The target is a type II secretion system protein from Campylobacteraceae, possibly a single domain of it, and the binder is a nanobody. The binding site is made of helical surfaces together with neighboring loops and a short stretch of strand.

The target sequence is: MSEEGILISLGYSANDATLKQLRGILSKCDFEDNELDRIITLNDKLKIYNAYVAMSNTHDFFKIKYDATGKMQKKAVLDLIFSWSEKFQLKIKKVENKETYYITGRM

The starting nanobody is: QLQLVESGGGLVQAGGSLRLSCTASGSYVGAGWFRQGPGKEREFVAYIEVSGGSTLYADSVKGRFTISRDNAKNTLYLQMNSLKSEDTAVYYCAANPSSGSRYVVWGKGTRVTVSS

Folding the sequences together gives this model.
């Protein structure tokens, strides 16, 4: 999928700023088409929990935000994130004091 | 909950035309079309923003496909002209329900087959 298609699949406009941000993440995390498909698929699964994948504005990472997830669904969304991370061998890191994980690269 | 329903897929000969429709049950800020051909990854086709009507096309469809929408009917269109066998795919409508959200709602798809 093209870089523009990836951005649109994650709910972004495709412009110079978002393309630059995406390219920074792809370079830092060494993601290929397979990892990107897995990230887009995770984002689709997260929406029932009011959670989503976004590009970080401060680091070259995708992030998983679940701060809008209902209280009774928090365990389910965390189980999804950790199961996904283990299945596809992707590194995640908790963001301190936020209901957010960075996706930091491949294991 | 925003829902998207595609229609207008079918069998068409190469060089022919077809118009796909995607009717939405709610509002969105932008919408587009993706497609997945046999044994291929899903690929971007076209996108339109609600505000301003800005459009974006994949290189493979520029000049042949036109995205548009009817605001009153809350319906997105893809006019496909000069169809080629490589345009054979399941076509998916996708829409971003709000600028504050990073998720995209997907339709179930409509099948287009281009015979030579």

All structures and effects on binding here are a prediction model's presumably sensible guesses, and none is measured. Residues are numbered sequentially along each chain, without an antibody numbering scheme.

In the starting complex, binder framework residues F34, F44 and Y47 gather around I8 on the target's first helix. The binder's third hypervariable loop, CDR3, runs past target S9, G11 and Y12 and reaches N43, K47 and Y52. Each candidate is made from the best design so far and compared with it.

The first candidate carries R102V, V104T and V105S. Binder R102 lies against target Y12, Y52 and A54, hydrogen-bonds to the backbone of G11, and uses its own backbone to bond with N43. Binder V104 rests on target S9, and V105 grazes target K47. Predicted binding is far weaker, and the starting design is kept. No reliable complex emerges. The loss of the long arginine is a plausible cause, but the three changes cannot be separated.

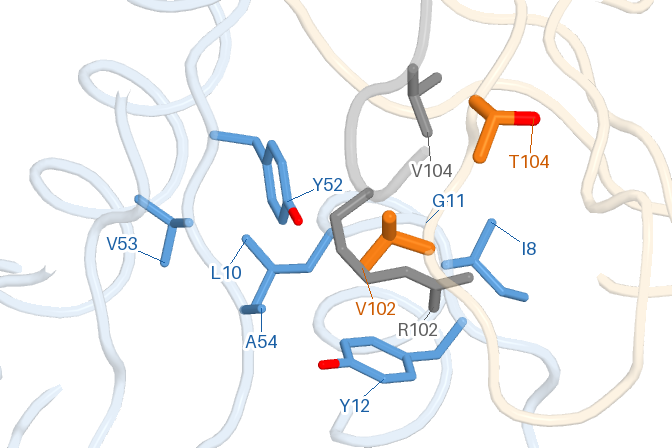
R102V and V104T are shown near target I8, G11, Y12 and Y52, with old side chains in gray, new ones in orange and target residues in blue. Only one of the repeated predictions is pictured each time, with dashes for its possible hydrogen bonds; only those that persist from model to model count as bonds in the text.

The next candidate combines L56Y, at a leucine touching target E4, with V104Y, at the valine on target S9. It ranks far worse and is dropped. The nanobody cannot be placed with confidence, perhaps because one or both positions lack room for an aromatic ring.

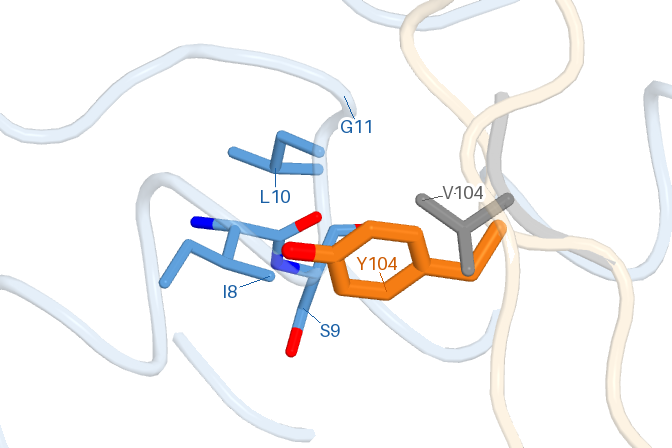
V104Y is laid onto the earlier design's pose beside target I8, S9, L10 and G11.

R102T alone replaces the arginine that spans target G11, Y12, Y52 and A54. This change is predicted to be severely damaging, and no dependable binding arrangement remains. Threonine is short and branches at its beta carbon, next to the backbone, so it may fail to reach the target's tyrosines or may distort the loop.

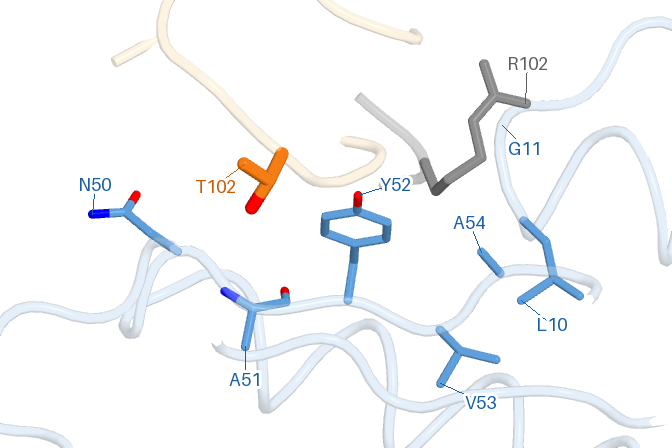
R102T is superimposed on the earlier pose near target G11, Y52 and A54.

R102Y changes the same arginine, and Y103S accompanies it, removing a ring that lies against target K47. The pair is computed to be highly unfavorable, so the starting design stands. There is no trustworthy pose to inspect. A tyrosine can cover the hydrocarbon stem of a lysine as serine cannot, which makes Y103S a reasonable suspect, though either change could be responsible.

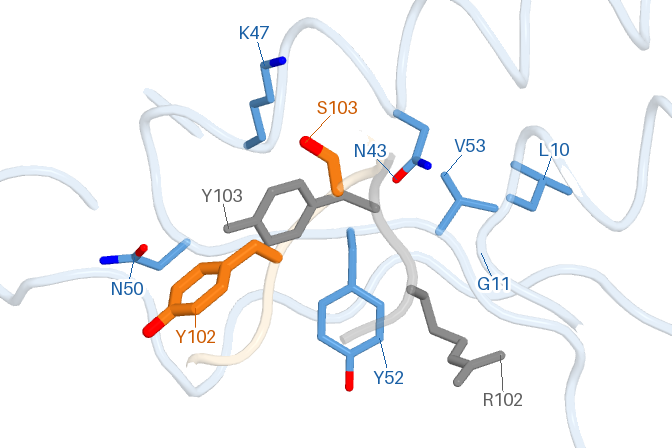
R102Y and Y103S are overlaid on the earlier pose with target G11, N43, K47 and Y52.

V105D puts an acid in place of the valine that only brushes target K47. It is expected to reduce affinity sharply and is set aside. The model finds no convincing complex, despite the prospect of pairing opposite charges. The old contact does not explain so large a loss; possibly the short aspartate sheds water without reaching the lysine, or disturbs the local backbone.

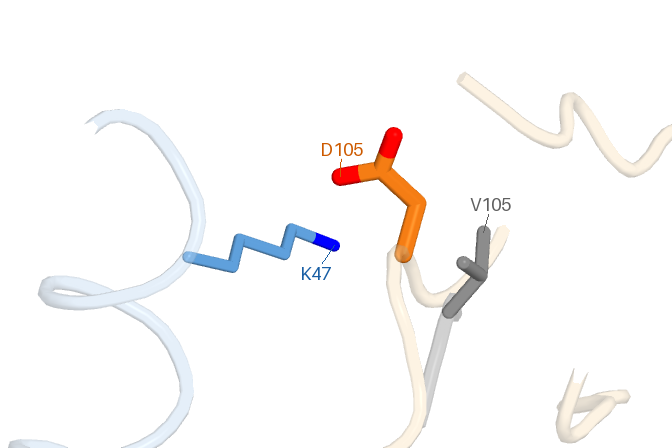
V105D is placed on the earlier pose next to target K47.

Another candidate joins N96K with R102Y. Binder N96 and R102 both hydrogen-bond to the backbone of target G11, and the arginine also covers target Y12, Y52 and A54. Predicted binding is stronger, and this becomes the best design so far. K96 keeps the bond to G11 and also packs against it, while Y102 contacts Y12 and Y52. Elsewhere, binder F34 gains target S9, and binder R42 forms a salt bridge to target D37 and a hydrogen bond to T41. These distant gains suggest that the whole nanobody settles differently, though neither change can take sole credit.

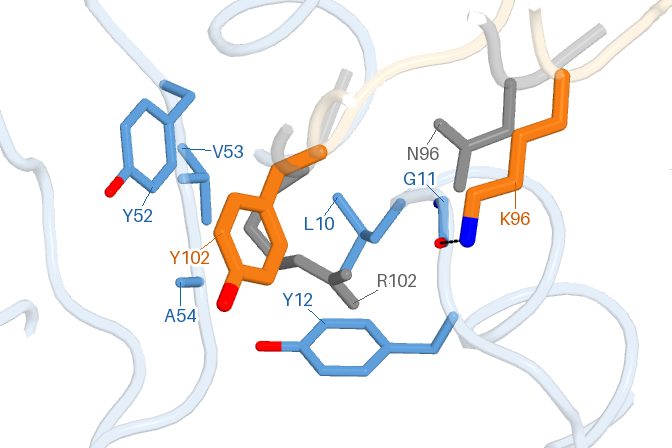
N96K and R102Y appear with target G11, Y12, Y52 and A54.

On this background come L56N, Y102T and V105P. The outgoing leucine touches target E4, the tyrosine meets target Y12 and Y52, and the valine skims target K47. The candidate ranks far worse and is discarded. Its placement is uncertain. Threonine at 102 has already been damaging alone, and proline, which restricts the backbone and removes an amide hydrogen, may add to the harm.

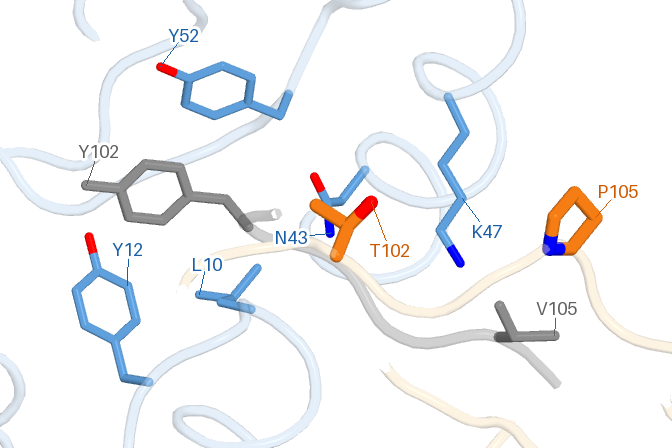
Y102T and V105P are drawn with target Y12, N43, K47 and Y52.

Y102R returns arginine to the position facing target Y12 and Y52, while V104Y replaces a valine that sits on target S9 and now makes a backbone hydrogen bond to target K47. Together they weaken predicted binding greatly, and neither is kept. No credible pose results. Arginine is compatible with the starting complex, whereas V104Y has now appeared in two heavy losses, so crowding at 104 is the likelier cause.

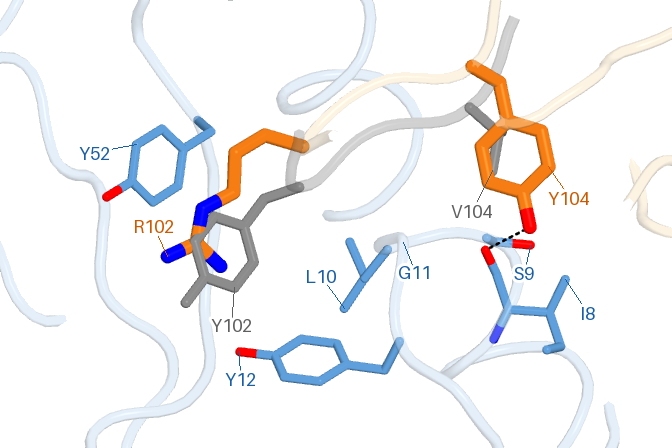
Y102R and V104Y are shown among target I8, S9, Y12 and Y52.

The following candidate makes the changes S101L, V104I and V105E. Binder S101 has only glancing contact with target G11, V104 lies on target S9, and V105 is at the fringe of target K47. The combination is predicted to be advantageous, and all three are carried forward. E105 forms a salt bridge with K47, I104 touches target I8 as well as S9, and L101 has no consistent partner. The salt bridge is an appealing explanation, since glutamate reaches one carbon farther than the aspartate tried earlier, but the background differs and the change is not isolated.

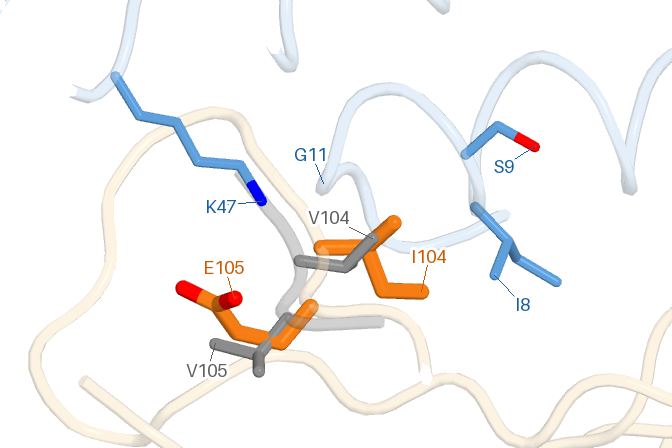
V104I and V105E are seen with target I8, S9, G11 and K47.

Y102H and Y103N exchange two adjacent binder tyrosines. In the best design so far, Y102 contacts target Y12, Y52 and A54 and bonds through its backbone to N43, and Y103 leans on target K47. The candidate ranks worse, so both tyrosines stay. H102 retains the packing partners but not the backbone bond, and N103 makes only faint contact with target G11 and K47. The smaller, more polar side chains probably bury less of the target's surface.

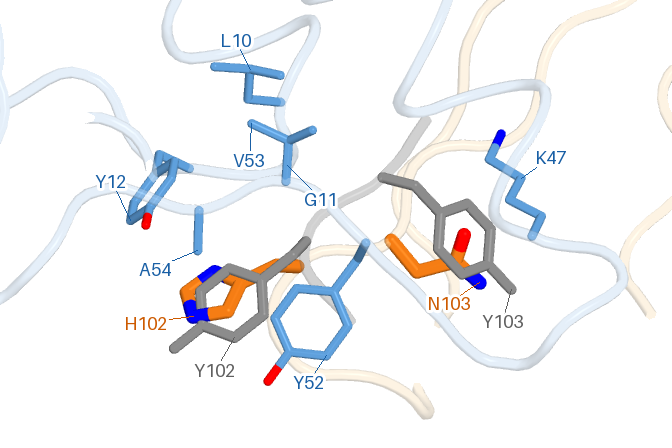
Y102H and Y103N are displayed beside target G11, Y12, K47 and Y52.

I104H alters only the isoleucine that packs against target I8 and S9 and bonds through its backbone to target K47. The change is computed to be strongly unfavorable and is rejected. The complex is no longer well defined. A rigid, polar ring seems ill suited to this spot, in agreement with both candidates containing V104Y.

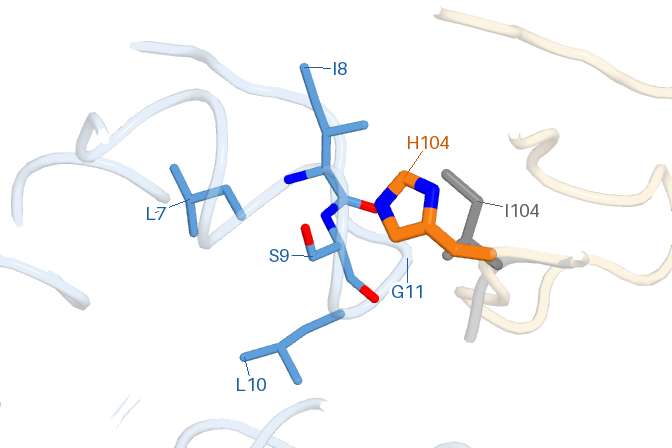
I104H is mapped onto the earlier pose alongside target L7 through G11.

The changes Y47R, L56I and Y103Q affect binder residues that touch target I8, E4 and K47, respectively. Expected affinity falls steeply, leaving the best design so far unchanged. Without a reliable pose the cause is open. Arginine brings charge to a hydrophobic contact, glutamine removes the ring beside the lysine, and isoleucine moves a branch closer to the backbone.

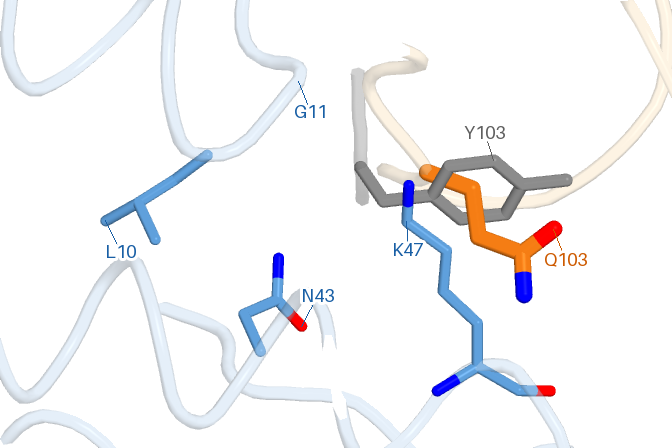
Y103Q is set on the earlier pose near target L10, G11, N43 and K47.

Y102L substitutes an aliphatic side chain for the ring lying on target Y12, Y52 and A54. It is predicted to be tolerated, ranking about the same, and Y102 is retained. Of those partners, L102 keeps only Y12. An aromatic ring therefore appears dispensable here, and leucine may succeed where threonine does not because it is longer and branches farther from the backbone.

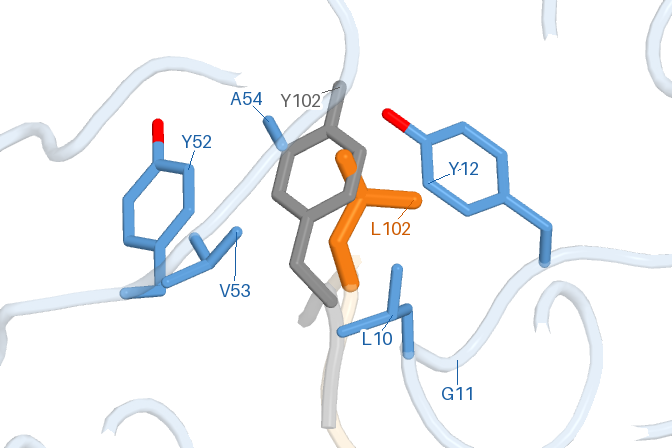
Y102L is pictured with target G11, Y12, Y52 and A54.

I104V trims one carbon from the binder residue touching target I8 and S9. The candidate ranks better and becomes the best design so far. V104 contacts only S9, and binder W106 loses its hydrogen bond to target D44, so the contacts do not explain the gain; valine may simply fit with less strain. The result also suggests that the earlier triple change owed its advantage to S101L or V105E.

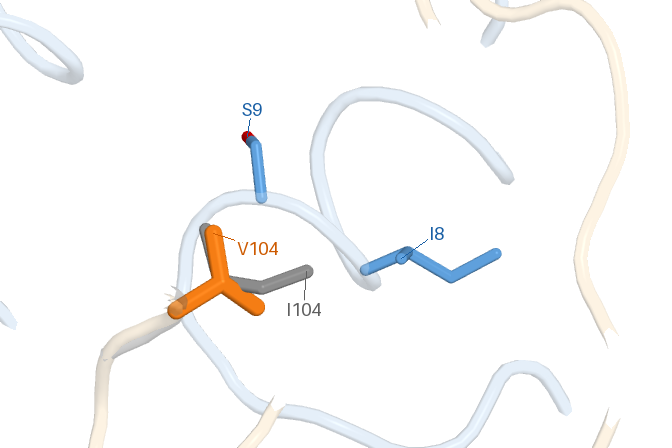
I104V is shown against target I8 and S9.

Y103S and V104A shrink the binder side chains resting on target K47 and S9. Predicted binding is much weaker, and the changes are not adopted. The model settles on no clear arrangement. Shortening two neighbors probably leaves a gap at the interface, and Y103S has now been part of two large losses, although never alone.

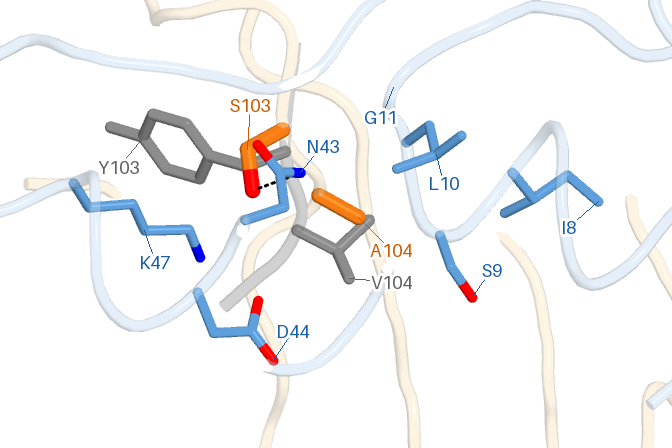
Y103S and V104A are drawn near target I8, S9, N43, D44 and K47.

L101S and Y102M replace a leucine that scarcely reaches target G11 and the tyrosine on target Y12, Y52 and A54. The pair is expected to enhance affinity, and both changes are kept. S101 remains marginal to the interface, while M102 packs against Y12 and Y52 and preserves the backbone bond to target N43. Flexible, unbranched methionine may mold well to the two rings, although removing a largely unengaged leucine could also contribute.

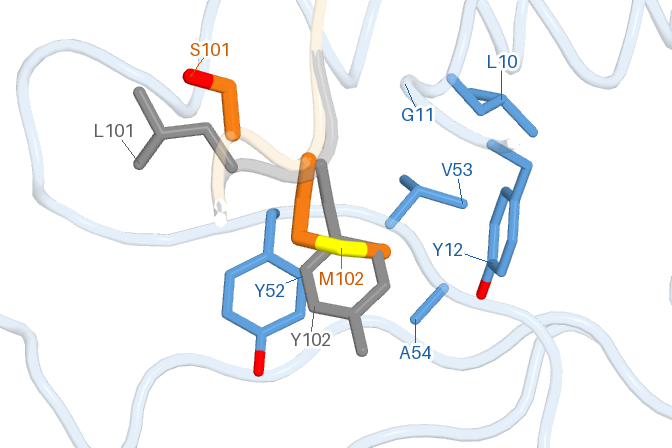
Y102M and L101S appear beside target G11, Y12, Y52 and A54.

This candidate is the best overall. It differs from the start by N96K, R102M and V105E, ranks far better than the start, and has a confidently predicted interface.

Its sequence is: QLQLVESGGGLVQAGGSLRLSCTASGSYVGAGWFRQGPGKEREFVAYIEVSGGSTLYADSVKGRFTISRDNAKNTLYLQMNSLKSEDTAVYYCAAKPSSGSMYVEWGKGTRVTVSS

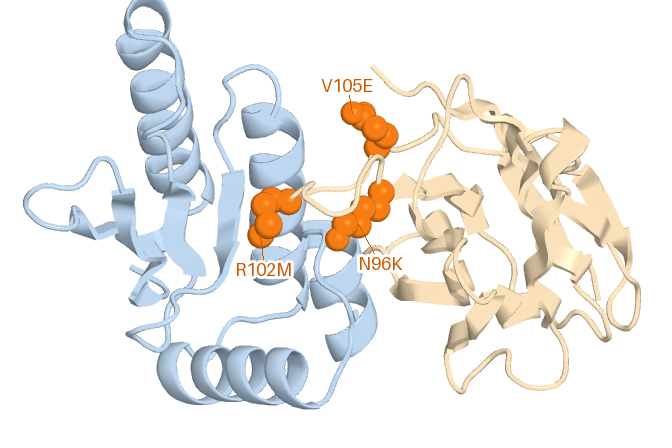
The whole final complex is shown with the target in pale blue, the binder in pale orange and the side chains that differ from the start as orange spheres.

The predictions favor a binder that covers the target's first helix with hydrophobic side chains: binder F34, F44 and Y47 around target I8, L56 on target E4, and W106 between target S9 and D44. That advice rests mainly on modelled contacts, since none of these positions is varied alone. In CDR3, position 104 is best served by valine against target S9, and position 103 by tyrosine against target K47. Position 102 appears to need enough length to reach target Y12, with methionine in the best design and tyrosine or leucine as workable alternatives. Around this core, the favored design has K96 bonding to the backbone of target G11, R42 paired with target D37, and E105 paired with target K47.

The clearest things to avoid are threonine at binder position 102, histidine at 104 and aspartate at 105, each predicted to be very damaging alone. Evidence from combined changes also argues against valine at 102, smaller polar residues at 103, tyrosine, threonine or alanine at 104, and proline at 105. In these predictions, matching the target's charge or hydrophobicity is not enough, and a side chain also needs a suitable length and shape.